The target is a CRISPR-associated protein from Ignavibacteria, or possibly one domain of it.

Target sequence: MQKFLINYTNHPSNKWSVEQTEDALQQWTGIIDFAFPVIEPEWNREELETTFNNFLEEVKEMMACEGRELESADFLVMGDFRYTYYTVNRLKEMGLLVFSHAGRRNVVETDNKTISQFKFIRFVEYF

Starting nanobody, numbered sequentially rather than by an antibody scheme: QVKLQESGGGLVQPGESLTLSCAVSVRISSMSEVGWYRQAPGKQREMVASIDSDGKINYLDSVKGRFTVSRDNTKNTVKLQMNSLKPEDTAIYYCNAVRKRRHSKAFYWGQGTQVTVSS

Predicted complex (target, then binder):
């Protein structure tokens, strides 16, 4: 069964390292980017719920364009703590697989600045 | 379902040419953008050349005048003509297609083809 990864983060997949992309393509047939929304400080459950429901409908539409059901989508979710928690819980309640990624941060210092570089290691399912 | 298959990579000497080809399993006209990316060891993947649905072409500055991207909507292929190759062009080259919708972008990738320009 062909599965797609829904990239619900602010890291567009065309900007991923090749290592991350190759690892994903061993598990998923394709990657569909949805930008992680800006969550306003004053939002409560109702705004999060509406935002999630709109996202889910858009995912259903995109999966239908690929000739697939929602169950063929796995999710990569990273962003605002409140909305990420809400989203992961909602998706897991529906029996869908939800991932984050794990990596190492390499710090390189130069004369006038510190550069922090992220190295992707693997995708990790939320438990 | 969208599948992309690259061919034409290989080992060449500096100054030589290669043509990369990408077979696309759906009509290229249904894509918002098609093109080529590359990644050299230890570097970030970068866009090399693209053609959008209006036919507008974009190139990475370092390849302008040496590389030419084209598409054939009849044969459903995307090509990258690479002339005057340099050692710094050594990389894995990936065919890429993008389908845009209101709030999403689907990126489709081939498995890549190696281009090595000997030093």
């Amino acid at each position: 069964m062909q599965k797609f990864l829904i990239n619900y983060t602010n890291h567009p997949s065309n900007k991923w390292s090749v290592e991350q992309t190759e690892d994903a393509l061993q598990q998923w047939t394709g990657i569909i980017d949805f930008a992680f929304p800006v969550i306003e400080p004053e939002w409560n459950r109702e705004e999060l719920e509406t935002t999630f429901n709109n996202f889910l409908e858009e995912v259903k539409e995109m999966m239908a364009c690929e000739g697939r059901e929602l169950e063929s989508a796995d999710f990569l979710v990273m962003g605002d703590f409140r909305y990420t928690y809400y989203t992961v819980n909602r998706l897991k309640e529906m029996g869908l697989l939800v991932f984050s990624h794990a990596g190492r941060r390499n710090v390189v210092e130069t004369d006038n600045k510190t550069i922090s570089q992220f190295k992707f290691i693997r995708f990790v399912e939320y438990f | 379902q969208v599948k992309l298959q690259e061919s034409g990579g290989g080992l060449v000497q500096p100054g030589e040419s290669l043509t990369l080809s990408c077979a696309v399993s759906v009509r290229i006209s249904s894509m918002s953008e098609v093109g080529w990316y590359r990644q050299a060891p230890g570097k970030q993947r970068e866009m090399v050349a693209s053609i959008d649905s209006d036919g507008k072409i974009n190139y990475l500055d370092s390849v302008k005048g040496r590389f030419t991207v084209s598409r054939d909507n009849t044969k459903n292929t995307v090509k990258l003509q690479m002339n005057s190759l340099k050692p710094e062009d050594t990389a894995i080259y990936y065919c890429n297609a993008v389908r845009k919708r209101r709030h999403s972008k689907a990126f489709y990738w081939g498995q890549g083809t190696q281009v090595t320009v000997s030093s």

Nothing here is measured: every structure and every effect on binding is a model's prediction.

## Positions 103 and 106

What does His103Lys + Ala106Leu do to the binder's CDR3 loop? His103 touches and hydrogen-bonds to the target's Glu58, and Ala106 rests against the target's Ile32.

Predicted affinity is higher, and this becomes the working design. Lys103 stays against Glu58 without the hydrogen bond, while Leu106 reaches the target's Phe4, Gly30, Ile31, Ile32, Met62 and Glu66. Leucine probably fills a largely hydrophobic pocket, though the credit cannot be divided between the replacements.

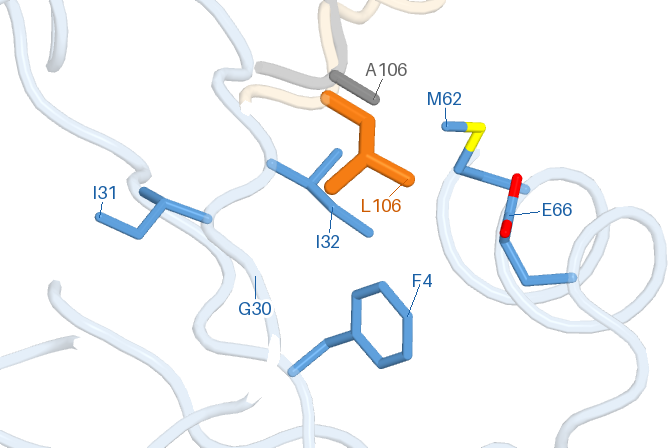
Ala106Leu, with the old side chain gray, the new one orange and target residues, including Phe4, Ile32 and Met62, blue. Here and below, any dashes link polar atoms that lie close in one sampled model; the text counts only contacts that most of the models share.

## Positions 102 and 107

How does Arg102Lys + Phe107Pro fare? Arg102 forms salt bridges with the target's Glu58 and Glu61. Phe107 lies against the target's Asn14 and Asp33, and its backbone hydrogen-bonds to that of Ile31.

The design ranks far lower, and the model cannot place it reliably on the target. Proline lacks both an aromatic ring and a backbone NH, so it may disrupt the pairing with the target's strand. Lysine keeps the charge at 102 but could also contribute.

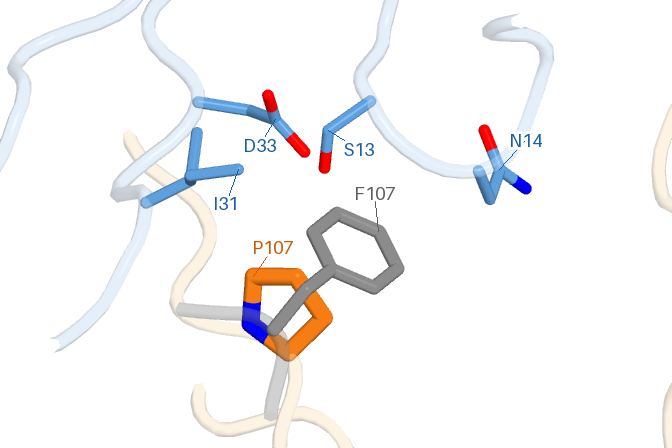
Phe107Pro near the target's Ser13, Asn14, Ile31 and Asp33.

## Positions 102 and 104

What about Arg102Tyr + Ser104Thr? Arg102 pairs with the target's Glu58 and Glu61, and Ser104 sits against the target's Phe34.

This design is far less likely to bind, by the model, and has no trustworthy bound structure. Tyrosine gives up a positive charge beside acidic residues, and threonine adds a branch that may crowd the loop. Either could be responsible.

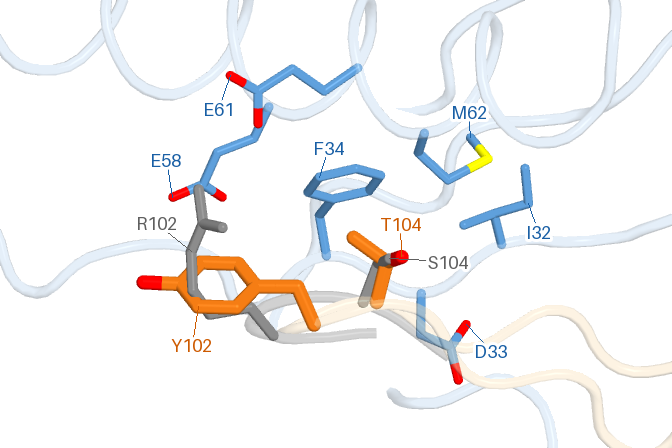
Arg102Tyr + Ser104Thr with the target's Phe34, Glu58 and Glu61 among the surrounding residues.

## Positions 106 and 107

What follows from Leu106Phe + Phe107Tyr? Leu106 occupies the target's pocket around Phe4, Ile32 and Met62, and Phe107 meets the target's Asn14, Asp33 and Ile31 backbone.

The pair is predicted to bind worse. Phe106 loses Ile31 and Met62, and Tyr107 lacks the backbone hydrogen bond. In the binder's framework, Arg45 loses its hydrogen bond to the target's Thr21, and Tyr94 leaves the target's Val18. The extra bulk may shift the whole binder.

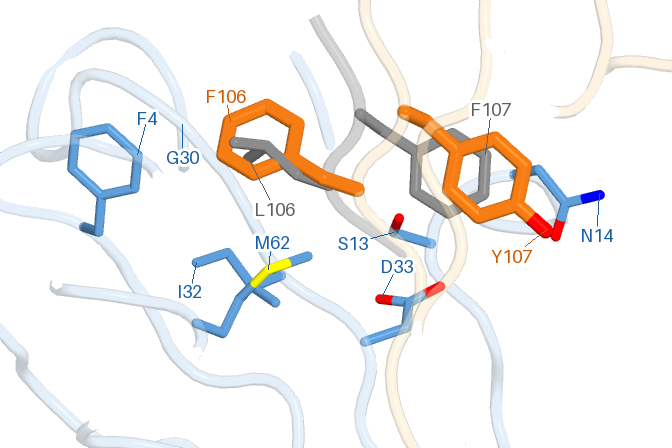
Leu106Phe + Phe107Tyr among target residues including Phe4, Asn14, Ile32, Asp33 and Met62.

## Position 100

Does Lys100Tyr matter, given that this CDR3 lysine has no lasting contact with the target?

It does: the design is inferior by the score. Tyr100 also stays clear of the target, and the binder's Gln39 gains a hydrogen bond to the backbone of the target's Val18. These contacts do not explain the decline. Losing a positive charge near an acidic surface is one possibility.

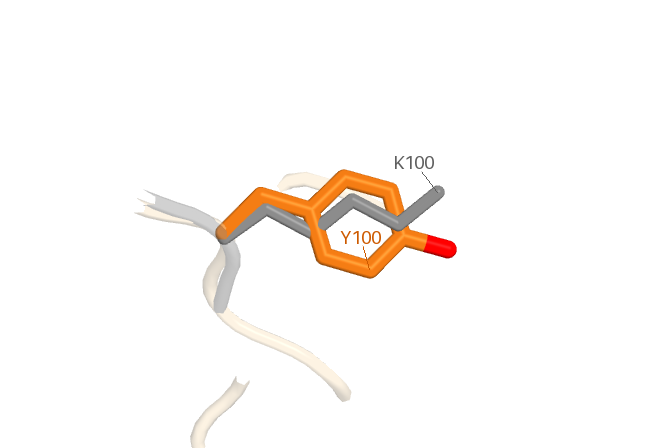
Lys100Tyr, with no target residue close enough to be drawn.

## Positions 28 and 101

What is the effect of Ile28Val + Arg101His? Ile28, in CDR1, makes no regular target contact. Arg101 forms a salt bridge with the target's Glu61 and lies along Met62 and Cys65.

The result ranks higher and takes over as the working design. Val28 remains out of contact, while His101 touches the target's Met62 and Glu66 and hydrogen-bonds to the latter. The binder's Tyr108 gains the target's Gly30, and Leu106 loses Ile31. A compact ring may suit this helix face, but an indirect effect of Val28 cannot be excluded.

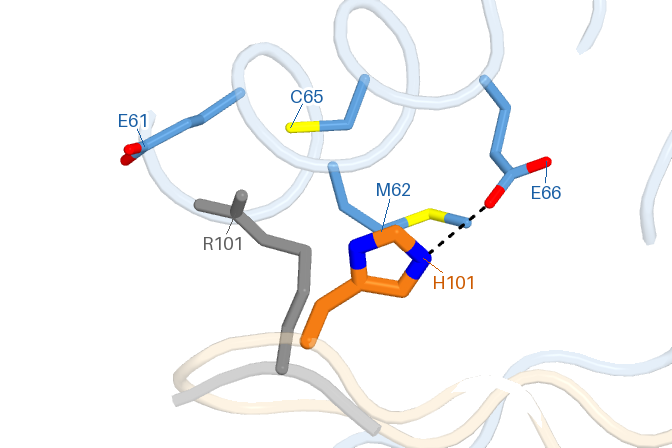
Arg101His beside the target's Glu61, Met62, Cys65 and Glu66.

## Position 107

How does Phe107Met compare? The phenylalanine touches the target's Asn14 and Asp33 and is joined, backbone to backbone, with Ile31.

Predicted affinity is much lower. Met107 keeps the backbone bond and the contact with Asn14 but no longer covers Asp33. Since methionine is also hydrophobic, the site seems to need the breadth and rigidity of a flat ring.

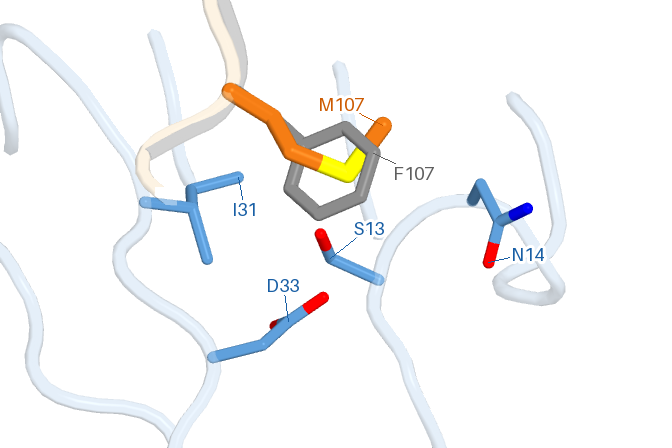
Phe107Met near the target's Ser13, Asn14, Ile31 and Asp33.

## Positions 105 and 106

What happens with Lys105Ser + Leu106Ala? Lys105 shares a backbone hydrogen bond with the target's Asp33, and Leu106 contacts the target's Phe4, Gly30, Ile32, Met62 and Glu66.

The model finds this design less likely to bind. Ser105 preserves the backbone bond, but Ala106 only grazes the target's Ile31, Ile32 and Glu66. An underfilled pocket is a plausible cause, as is the lost charge at 105.

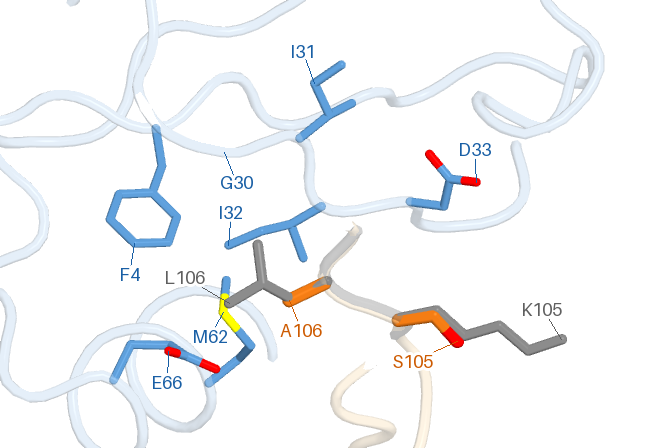
Lys105Ser + Leu106Ala with target residues including Phe4, Ile32, Asp33, Met62 and Glu66.

## Positions 104 and 107

Where does Ser104Thr + Phe107Val leave the binder? Ser104 touches the target's Phe34, while Phe107 meets the target's Asn14 and Asp33 and bonds to the Ile31 backbone.

It is far inferior by the score, and no dependable binding arrangement emerges. Valine removes the ring, whose loss was already costly with methionine. Threonine at 104 has now appeared twice with this result, but never alone, so its share is unknown.

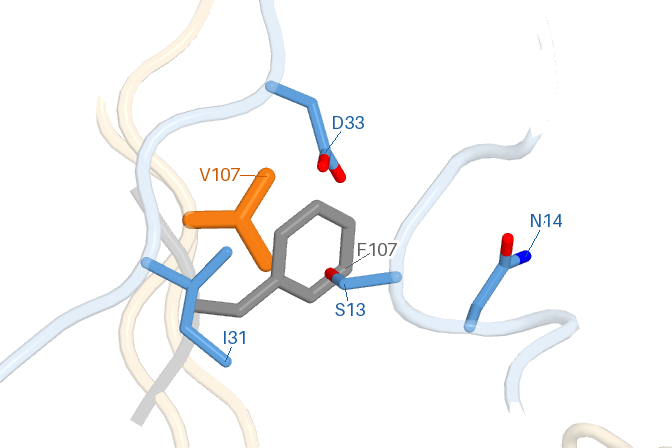
Phe107Val near the target's Ser13, Asn14, Ile31 and Asp33.

## Position 106

What does Leu106Tyr do by itself? The leucine sits among the target's Phe4, Gly30, Ile32, Met62 and Glu66.

The design is predicted to bind far worse. Tyr106 retains those neighbors and adds Ile31. However, the binder's Arg45 loses its hydrogen bond to the target's Trp16 backbone and its close fit against Thr21, and Arg99 no longer presses against Glu66. Tyrosine is probably too large or too polar for the pocket, unsettling contacts elsewhere.

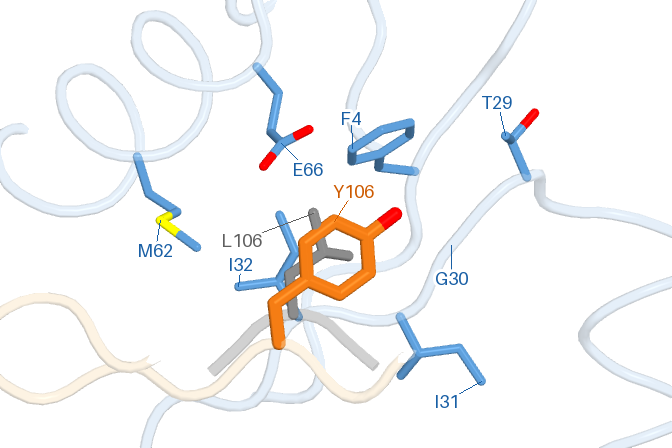
Leu106Tyr among target residues including Phe4, Gly30, Ile31, Ile32, Met62 and Glu66.

## Position 99

How does Arg99Lys fare, where the arginine lies against the target's Glu66 and forms a salt bridge with it?

Predicted affinity is about the same, and the working design keeps arginine. Lys99 maintains the salt bridge with less close contact, and the binder's Tyr108 slips off the target's Gly30. The positive charge appears to count for more than the shape carrying it.

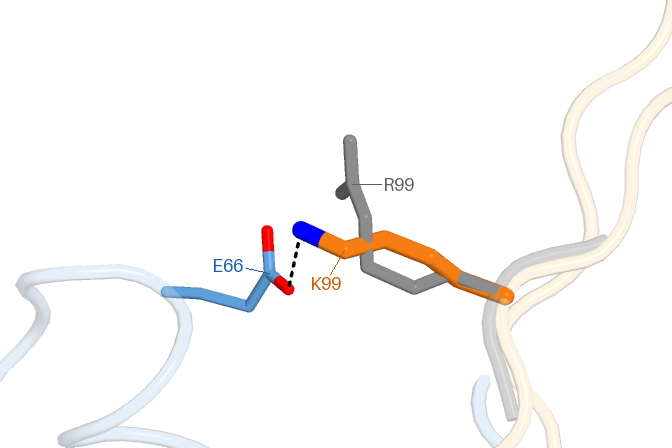
Arg99Lys beside the target's Glu66.

## Position 104

What comes of Ser104Gly, which removes the side chain resting on the target's Phe34?

It is superior by the score and becomes the working design. Gly104 only brushes the target's Ile32, Asp33, Phe34 and Met62. Around it, the binder's His101 gains Glu61 but loses its hydrogen bond to Glu66, and Arg102 settles against Glu58. The binder's Gln1 reaches Thr29, while Tyr108 leaves Gly30. Glycine's small size and flexible backbone may let the loop seat more comfortably.

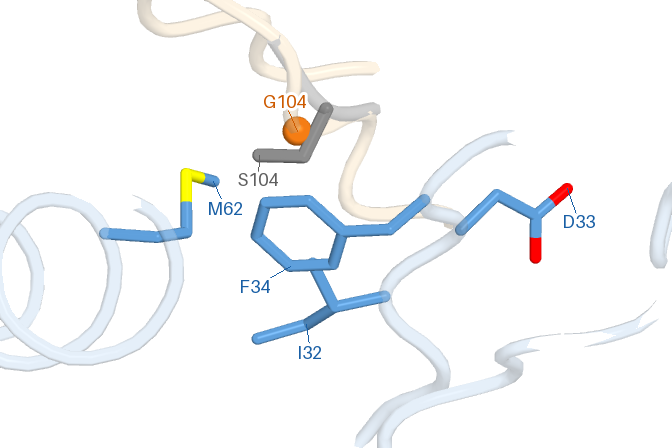
Ser104Gly near the target's Ile32, Asp33, Phe34 and Met62.

## Position 103

What does Lys103Tyr change? The lysine lies against the target's Phe34 and Glu58.

The design ranks much lower. Tyr103 keeps both contacts and adds a hydrogen bond to the target's Glu61. The binder's His101 moves from Glu61 and Cys65 toward Glu66, Arg102 loses its close fit against Glu58, and Leu106 regains Ile31. The new bond apparently cannot make up for a rearranged loop and a lost positive charge beside the glutamates.

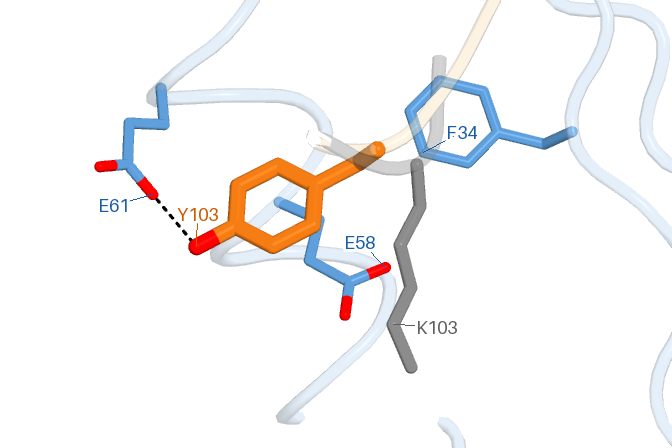
Lys103Tyr with the target's Phe34, Glu58 and Glu61.

## Position 105

How does Lys105Ser do alone? The lysine's only steady link is its backbone hydrogen bond to the target's Asp33.

Predicted affinity is lower, although Ser105 keeps that bond. The binder's Arg102 eases away from the target's Glu58 and Glu61, His101 trades Glu61 for a hydrogen bond to Glu66, and Tyr108 gains Thr29 and Gly30. Lysine may help through longer-range attraction to the acidic surface, or by supporting the loop's shape.

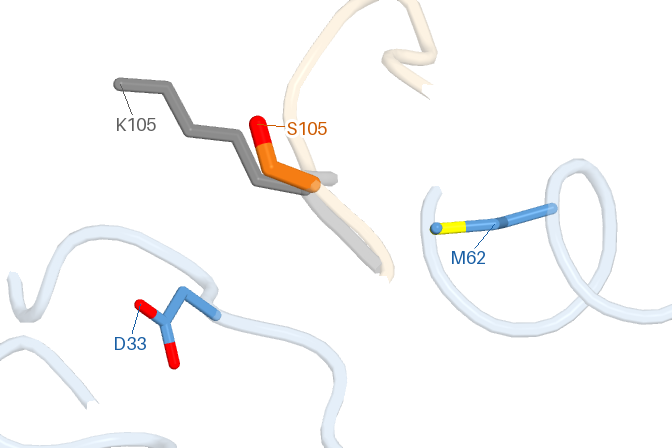
Lys105Ser near the target's Asp33 and Met62.

## Positions 52 and 107

What about Asp52Thr + Phe107Tyr? Asp52, in CDR2, has no persistent target contact. Phe107 touches the target's Asn14 and Asp33 and bonds to the Ile31 backbone.

The design ranks about level, and neither replacement is carried forward. Thr52 stays out of contact and Tyr107 keeps all of phenylalanine's interactions, though the binder's Gln1 loses the target's Gln2 and Thr29. Tyrosine thus seems tolerated, suggesting that Phe106 was the greater liability when the two were combined.

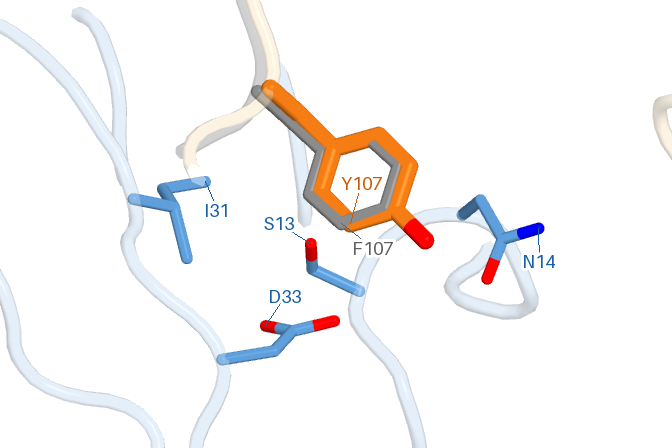
Phe107Tyr near the target's Ser13, Asn14, Ile31 and Asp33.

## Positions 56 and 105

What is the result of Lys56Ser + Lys105Ser? Lys56, in CDR2, does not steadily touch the target, and Lys105 bonds through its backbone to the target's Asp33.

This design is predicted to bind worse. Ser56 makes no lasting contact, and Ser105 keeps the backbone bond. The binder's His101 shifts from the target's Glu61 and Cys65 to Glu66, while Arg102 gains a salt bridge with Glu61 but sits less closely on Glu58. The outcome resembles Lys105Ser alone, which may be enough to explain it.

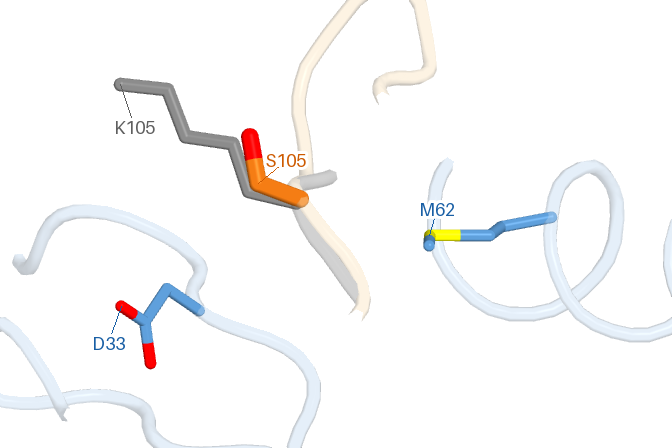
Lys105Ser beside the target's Asp33 and Met62.

## Position 58

Does Asn58Glu make a difference? This CDR2 asparagine has no regular contact with the target.

The design is about as likely to bind, by the model, and the working design stands. The new glutamate also stays off the target, probably too far away for its charge to matter.

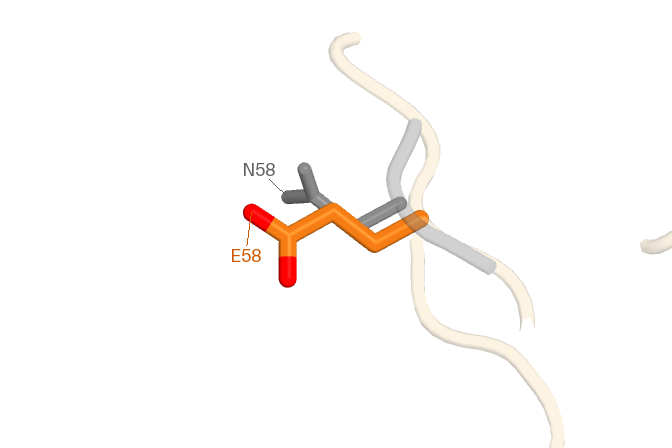
Asn58Glu, with no target residue near enough to be drawn.

## What the target wants

The best design carries Ile28Val + Arg101His + His103Lys + Ser104Gly + Ala106Leu. It ranks far higher than the start, and its interface is predicted with confidence.

Its sequence: QVKLQESGGGLVQPGESLTLSCAVSVRVSSMSEVGWYRQAPGKQREMVASIDSDGKINYLDSVKGRFTVSRDNTKNTVKLQMNSLKPEDTAIYYCNAVRKHRKGKLFYWGQGTQVTVSS

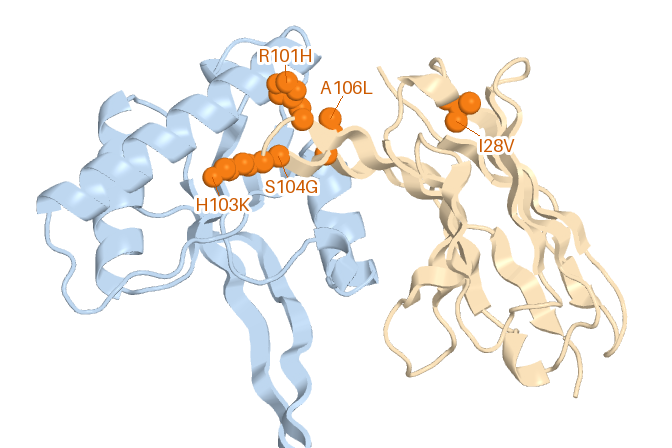
The final complex, with the target pale blue, the binder pale orange and side chains that differ from the start as orange spheres.

The predictions favor a CDR3 that pairs its backbone at 105 and 107 with the target's strand at Asp33 and Ile31. They favor leucine at 106, in the pocket around the target's Phe4, Ile32 and Met62, and an aromatic ring at 107, against Asn14 and Asp33. Glycine is preferred at 104, and His101 fits along the target's helix at Glu61, Met62 and Cys65.

Positive charge appears to suit the acidic surface: arginine or lysine at 99 faces the target's Glu66, Arg102 and Lys103 face Glu58, and the lysines at 100 and 105 seem worth keeping. The binder's framework residues Tyr37, Gln39, Arg45, Tyr94 and Trp109, never varied here, cover the target's stretch from Asn14 to Leu25.

The predictions argue against aromatic bulk at 106, losing the ring at 107, tyrosine at 100 or 103, and serine at 105. Alanine at 106, threonine at 104 and replacements of Arg102 are also suspect, though each was tested only alongside another change.